Side-chain edits in a minibinder for a Lysobacter antitoxin-like protein

The target is an antitoxin Xre/MbcA/ParS-like toxin-binding domain-containing protein from Lysobacter.

Target sequence: MTEAEFEIFMDSLRVPGSTHISPKRVIAALGIRAKDLSAISNPHGKATIRNPHGSAKLQLALRNLVRILSAAKANHENAEQMLYWFMNYPIPQFYYRTPFELYADARTEELLSLLSIGAHQQAAGEVVGTRRG

Starting binder: MGLNYLESISNKKGVEYFLFALGYKAAKAVKSGDKELMEEVKEKLKEVYEKFPSYREAVDKIWDYAEEIEREGKVSYEQYVELMEKLHEAFEKV

Modelled complex:
């Protein structure tokens, strides 16, 4: 997927006339429920911590999603294929967890590290994460 | 999501991601007791079987897996990993 195509997809997730990512549009694009995104942004589950910056935690979660998709765009022909990978592809290096499952478990940095190695290896023609002939 | 993706698939990577997703969804269907999801998985497997003859071996492996876990009413992680390895092997032949 080209940078231009990725920007068109990103614009589809933004609030019209804004640079902010719309939680509603993300929920629709991923085919998840609002409670799923809320749980990802606030993993505490207890009411003992007041969240005076609930939108800040949500915006951090949305930014991490964008980071993952941006790192993966070069490996996919279009947004639909990329989203299908994100929601459904079982990653061997993560015990066949999907990218969404890792994202939901706050393992964004581990996933980004793998994607960085994969993109580098493809450019160099080397095999990622496995030493094999 | 599922219907639109299959209708737009035009390449090897797209078919393989779809098949990996069907294996994952079969496991999820049994884990969550979602019989409608399992029916959808099986319908999509039939569509791939007919539309992409080169992937019939992979479809058969997912189908056999789906029936086994549905019959047992549970999914072991080892069975799931075994399926994913078999799919990788089948895709190498395509």
């Amino acid at each position: 997927m080209t940078e231009a195509e990725f920007e068109i997809f990103m614009d589809s997730l933004r609030v019209p006339g804004s640079t902010h990512i719309s939680p509603k549009r993300v929920i629709a694009a991923l085919g998840i429920r609002a409670k799923d995104l809320s749980a990802i942004s606030n993993p505490h589950g207890k009411a003992t911590i007041r969240n005076p910056h609930g939108s800040a935690k949500l915006q951090l979660a949305l930014r991490n999603l964008v980071r993952i998709l941006s790192a993966a765009k070069a490996n996919h022909e279009n947004a639909e294929q990329m989203l299908y990978w994100f929601m459904n592809y079982p990653i061997p290096q993560f015990y066949y967890r999907t990218p969404f499952e890792l994202y939901a478990d706050a393992r964004t940095e581990e996933l980004l590290s793998l994607l960085s190695i994969g993109a580098h290896q493809q450019a160099a023609g080397e095999v990622v994460g496995t030493r094999r002939g | 999501m599922g219907l639109n993706y299959l209708e737009s698939i035009s390449n090897k990577k797209g078919v393989e991601y779809f098949l990996f997703a069907l294996g994952y969804k079969a496991a999820k269907a049994v884990k969550s007791g979602d019989k409608e999801l399992m029916e959808e998985v099986k319908e999509k497997l039939k569509e791939v079987y007919e539309k992409f003859p080169s992937y019939r071996e992979a479809v058969d492996k997912i189908w056999d897996y789906a029936e086994e876990i549905e019959r047992e009413g549970k999914v072991s992680y080892e069975q799931y990993v075994e399926l994913m390895e078999k799919l990788h092997e089948a895709f190498e032949k395509v």

All structures and binding outcomes here are computed predictions, not measurements.

1. Q: Does p.Ser8Arg/p.Glu85Lys at least match the starting binder, our first reference? A: Yes, it is predicted to surpass it, and becomes the reference. In binder helix 1, Arg8 replaces a hydrogen bond to target Glu80 with packing and a salt bridge. In helix 5, Lys85 rests against target Tyr96, which glutamate only grazed. Either edit could supply the gain.

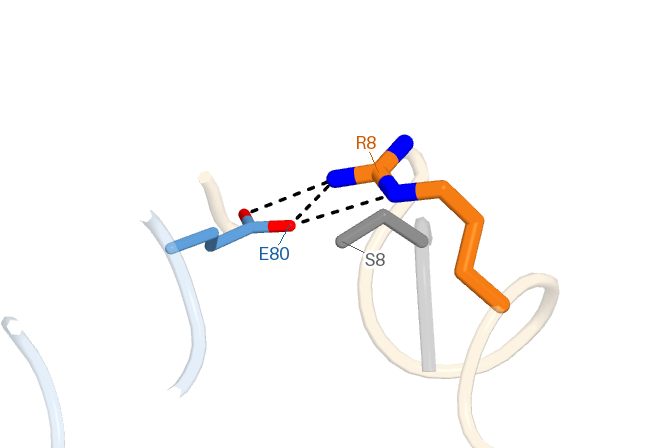
The p.Ser8Arg edit beside target Glu80, with the old side chain gray, the new one orange and target residues blue. Throughout, dashed lines are the polar contacts of just the one model drawn; the text follows the consensus of the predictions, so the two can differ.

2. Q: Does p.Tyr17Ile/p.Glu92Ser improve or worsen binding? A: It worsens predicted binding. In binder helix 2, Ile17 touches target Tyr84 and Tyr89 but lacks tyrosine's hydrogen bond to His76 and its packing against Gln81, Trp85 and Arg131. Binder position 92 gives up only a faint contact, so the shorter residue at 17 is the likelier cause.

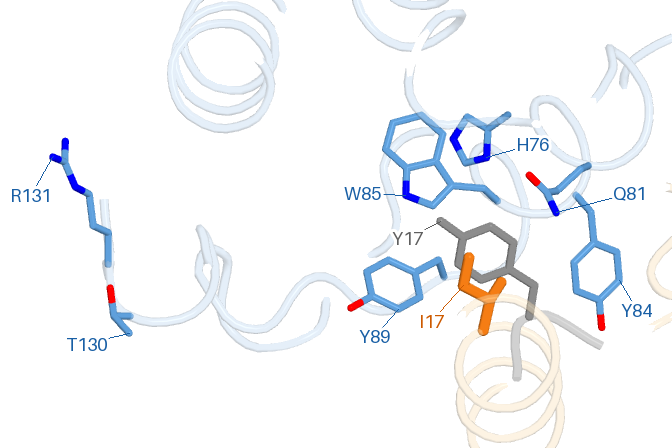
The p.Tyr17Ile edit among target His76, Gln81, Tyr84, Trp85 and Tyr89.

3. Q: Does p.Lys85Ala/p.His88Arg reduce affinity? A: Yes, predicted affinity drops sharply. In binder helix 5, Ala85 cannot reach target Tyr96. Binder Arg88 hydrogen-bonds to target Tyr89 but loses histidine's bond to the Pro90 backbone and its packing against Pro92 and Tyr96. It also brings positive charge near target Arg131, so repulsion may compound the lost contacts.

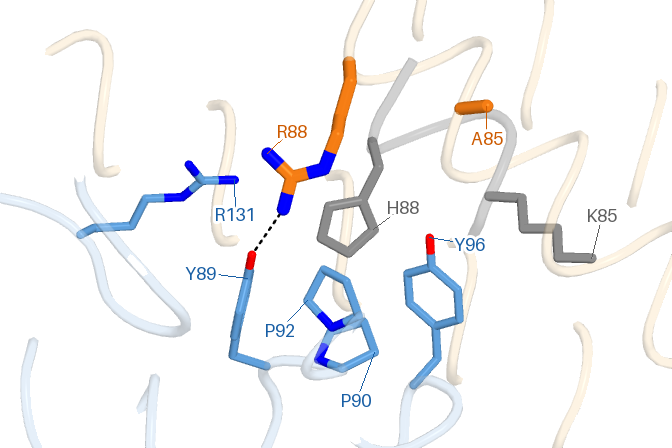
The p.Lys85Ala/p.His88Arg edits with target Tyr89, Pro90, Pro92, Tyr96 and Arg131.

4. Q: Would p.Phe20Pro be worth keeping? A: No, modelled binding declines steeply. Binder Phe20 lies against target Tyr89 and Pro90, while proline reaches only Pro90. Proline also lacks the backbone NH that helices use for hydrogen bonding, so it may strain helix 2.

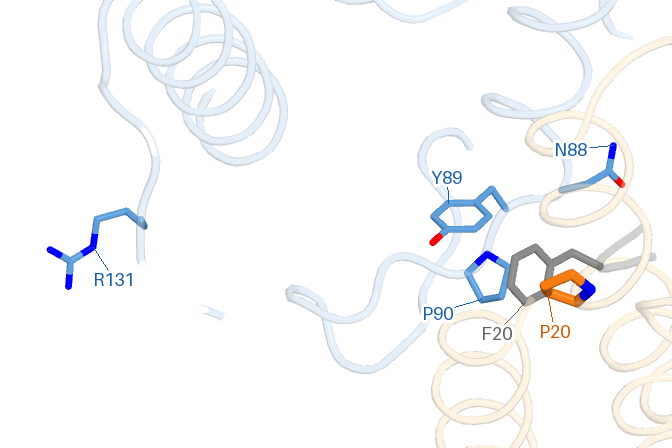
The p.Phe20Pro edit near target Asn88, Tyr89 and Pro90.

5. Q: What is the net effect of p.Ser10Thr? A: A predicted gain, making this mutant the reference. In a binder loop, Thr10 hydrogen-bonds to target Glu77, which serine only brushed, and the backbone of binder Gly2 gains a bond to target Tyr84. These bonds may help, though neither inherently requires threonine.

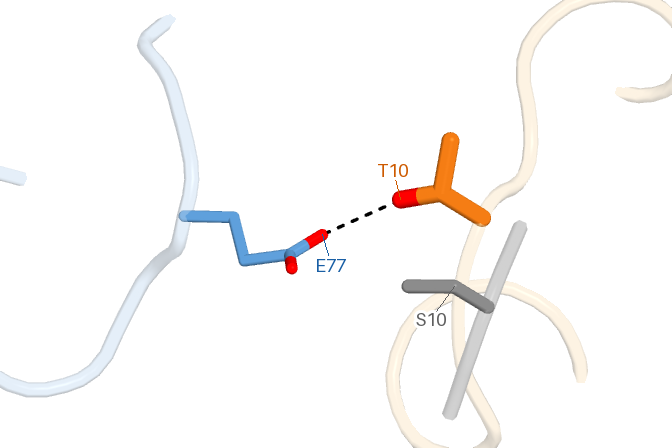
The p.Ser10Thr edit beside target Glu77.

6. Q: Is p.Tyr17Phe worth a try? A: Probably not; binding is predicted to fall a long way. The binder's ring still meets target Tyr84, Trp85 and Tyr89, but the hydrogen bond to His76 disappears, along with its contacts to Gln81 and Arg131, and the pose shifts. Only a hydroxyl has been removed, which suggests that this group helps anchor the binder.

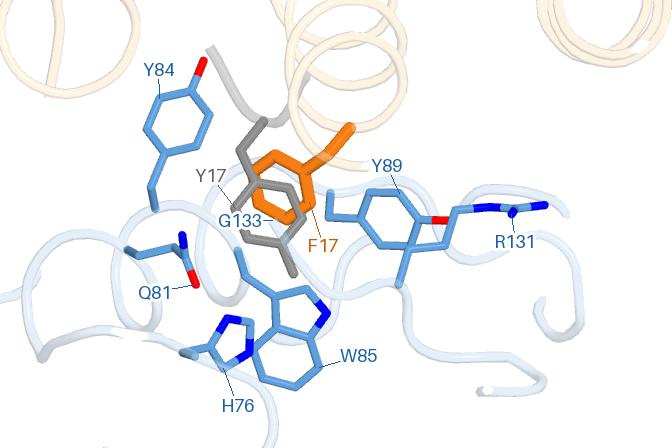
The p.Tyr17Phe edit among target His76, Gln81, Tyr84, Trp85 and Tyr89.

7. Q: Does p.Phe20Leu/p.Glu92Met clear the bar set by the reference? A: No, it is predicted to fall far short. Binder Leu20 still touches target Tyr89 and Pro90, and position 92 loses only a glancing contact. Elsewhere, bonds to target Tyr84 and Glu77 vanish while other contacts form. Leucine may fit less well than a flat ring, but neither edit is tested alone.

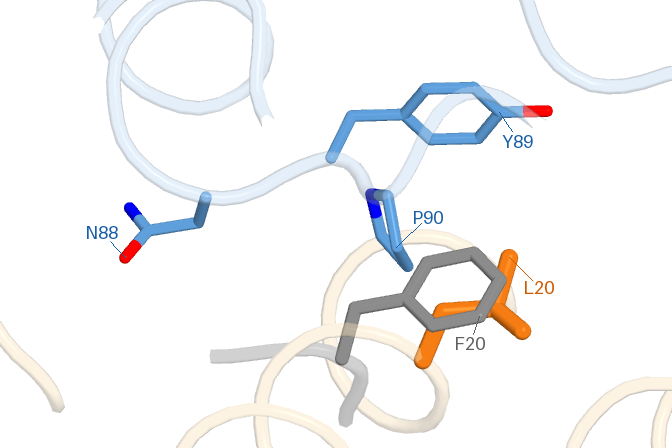
The p.Phe20Leu edit near target Asn88, Tyr89 and Pro90.

8. Q: Does p.Glu16Trp/p.Tyr17Glu help or hurt binding? A: It hurts badly in the prediction. Binder position 16 loses its salt bridge to target Arg131, and Glu17 retains only target Tyr89 among tyrosine's partners. Binder Met1 also leaves the target. Putting a charge into a largely aromatic patch is plausibly part of the cost.

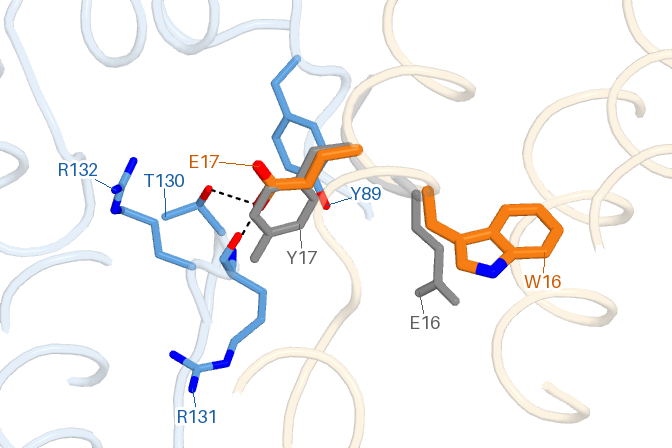
The p.Glu16Trp/p.Tyr17Glu edits near target Tyr89 and Arg131, with the old binder laid onto the new pose.

9. Q: Does p.Lys85Phe lower affinity? A: Yes, computed affinity decreases. Both side chains lie against target Tyr96, and the binder even gains contacts with target Arg131, so the contacts do not explain the loss.

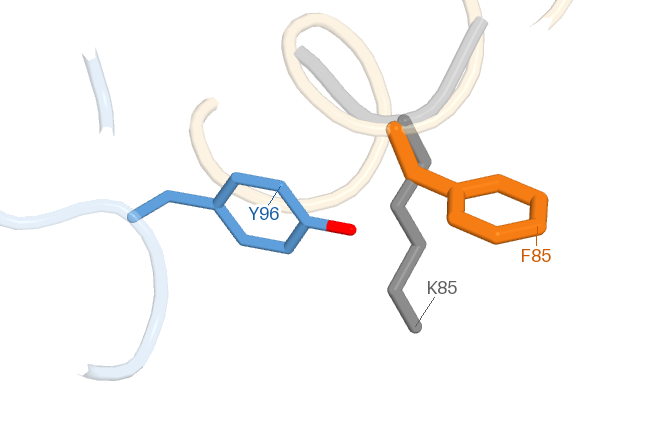
The p.Lys85Phe edit beside target Tyr96.

10. Q: Would p.Thr10Ser/p.Glu89Met be worth adopting? A: Not especially; predicted binding barely changes, and the reference stays. This time binder Ser10 also hydrogen-bonds to target Glu77, while binder position 89 makes no lasting contact before or after. The bond may matter more than which residue supplies it.

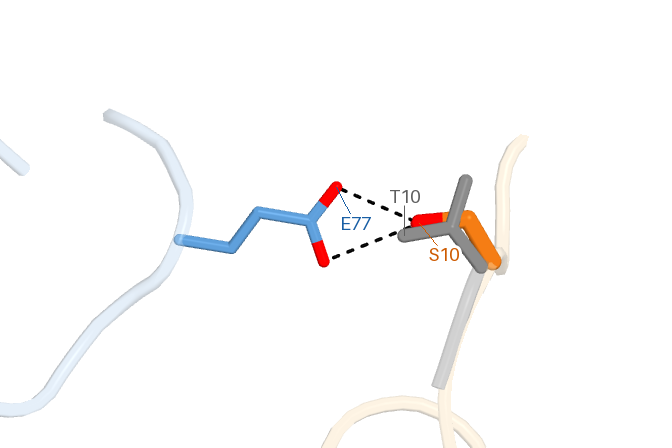
The p.Thr10Ser edit beside target Glu77.

11. Q: What does p.Lys13Tyr/p.Tyr80Gly do to binding overall? A: It brings a large predicted loss. In the reference, binder Lys13 hydrogen-bonds to the backbone of target Asn75 and Arg131 and leans on Gln81, while binder Tyr80 skims target Pro90 and Tyr96. The mutant cannot be placed reliably, so its contacts are unknown. Losing lysine's bonds could matter, as could glycine loosening helix 5.

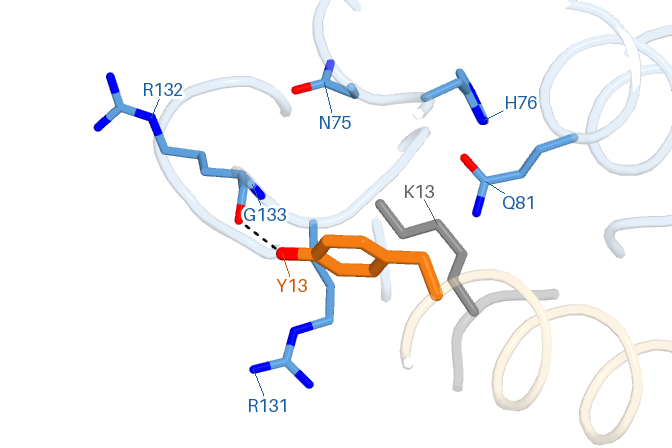
The p.Lys13Tyr edit near target Asn75, His76, Gln81 and Arg131.

12. Q: Is p.Glu16Met/p.Phe20Tyr worth it? A: Not for binding; little change is expected, and the reference stands. Binder Tyr20 covers target Tyr89 and Pro90 as phenylalanine does. Binder Met16 gives up the salt bridge to target Arg131, suggesting that the bridge is dispensable, unless the other edit compensates.

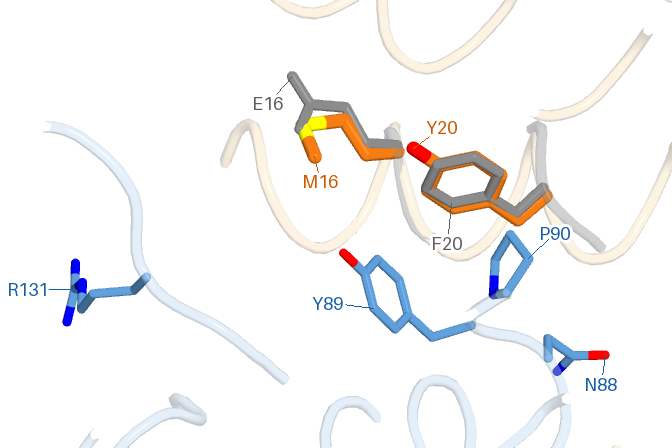
The p.Glu16Met/p.Phe20Tyr edits with target Asn88, Tyr89, Pro90 and Arg131.

13. Q: Is p.Glu16Tyr/p.Ala21Tyr at least as good as the reference? A: No, its predicted binding is far weaker. The salt bridge to target Arg131 goes again, a loss the previous mutant tolerated. Binder Tyr21 meets target Tyr84 and Asn88 just as alanine does, so the added bulk finds no new partner. Crowding there is a reasonable but unproven explanation.

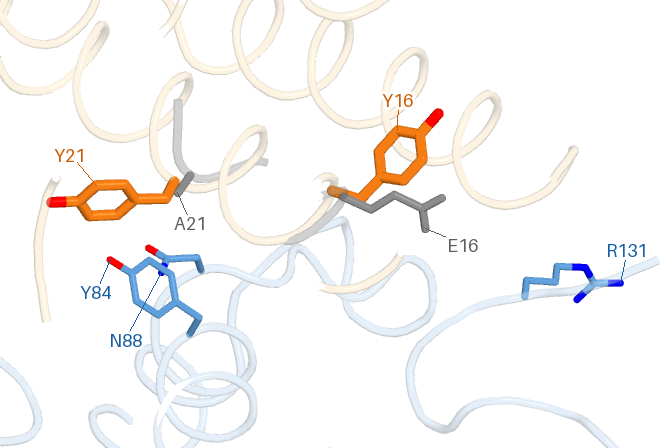
The p.Glu16Tyr/p.Ala21Tyr edits with target Tyr84, Asn88 and Arg131.

14. Q: Does p.Tyr24Arg/p.Lys85Arg improve or worsen binding? A: It improves predicted binding, and both edits join the reference. In binder helix 2, Arg24 turns a hydrogen bond with target Glu101 into a salt bridge, bonds to the target's Met87 backbone and packs against Asn88 and Thr98. Binder Arg85 keeps the contact with target Tyr96. The new contacts point to position 24, though the edits are not separated.

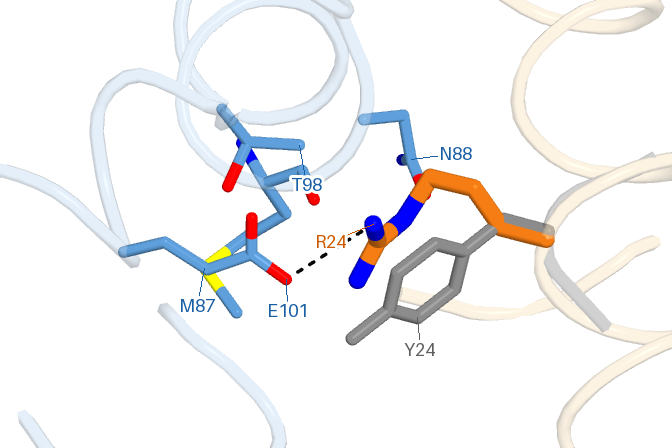
The p.Tyr24Arg edit among target Met87, Asn88, Thr98 and Glu101.

15. Q: Does p.Gly2Asp/p.Val15Ile reduce affinity? A: No, modelled affinity seems steady, and the reference is unchanged. Binder loop residue 2 bonds to target Tyr84 through its backbone, which aspartate can do too. Position 15 in helix 2 has no stable target contact with either side chain.

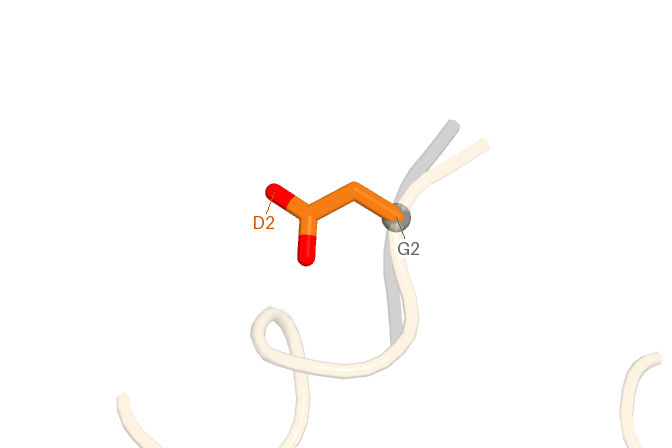
The p.Gly2Asp edit, with no target residue near enough to draw.

16. Q: Would p.Val81Met/p.His88Leu be worth keeping? A: Not especially; predicted binding hardly moves, so neither edit is carried forward. Binder Met81 meets target Tyr95 and Tyr96 as valine does. Binder Leu88 loses histidine's hydrogen bonds to target Tyr89 and Pro90 but stays against Pro92 and Tyr96, so nonpolar packing may be enough here.

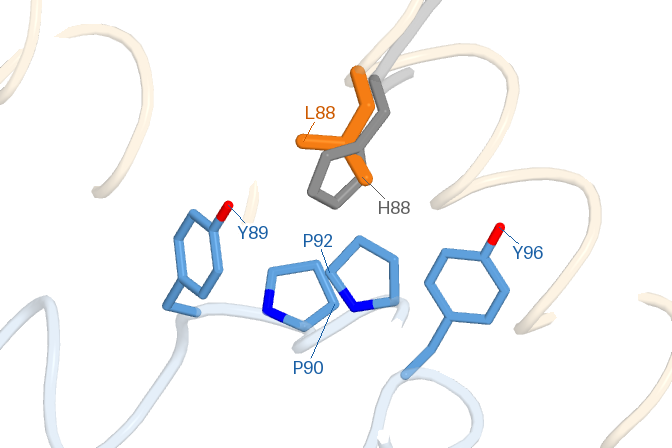
The p.His88Leu edit among target Tyr89, Pro90, Pro92 and Tyr96.

The best design overall is mutant 14, which carries p.Ser8Arg/p.Ser10Thr/p.Tyr24Arg/p.Glu85Arg relative to the start. It is predicted to bind far better, with a confidently modelled interface.

Final binder: MGLNYLERITNKKGVEYFLFALGRKAAKAVKSGDKELMEEVKEKLKEVYEKFPSYREAVDKIWDYAEEIEREGKVSYEQYVELMRKLHEAFEKV

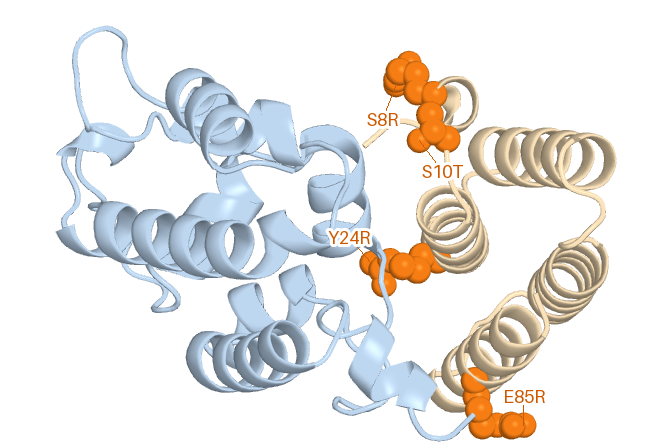
The final complex, with the target pale blue, the binder pale orange and side chains that differ from the start as orange spheres.

What does this target want from a binder? Along binder helix 2, the predictions favor tyrosine at 17, with its hydroxyl on target His76 and its ring against Tyr84, Trp85 and Tyr89. They also favor an aromatic ring at binder position 20, over target Tyr89 and Pro90. Paired edits suggest keeping binder Lys13, Tyr80 and a small residue at 21.

Around that core, the favored designs place arginines at binder positions 8 and 24, facing target Glu80 and Glu101, and a hydroxyl at 10, facing target Glu77. Helix 5 covers target Pro92, Tyr95 and Tyr96, with valine or methionine at 81, lysine or arginine at 85, and histidine or leucine at 88.

The predictions argue against replacing binder Tyr17, even with phenylalanine, and against proline at 20 or phenylalanine at 85. Less certainly, because these edits come in pairs, they disfavor leucine at 20, bulk at 21, glycine at 80 and a positive charge at 88 beside target Arg131.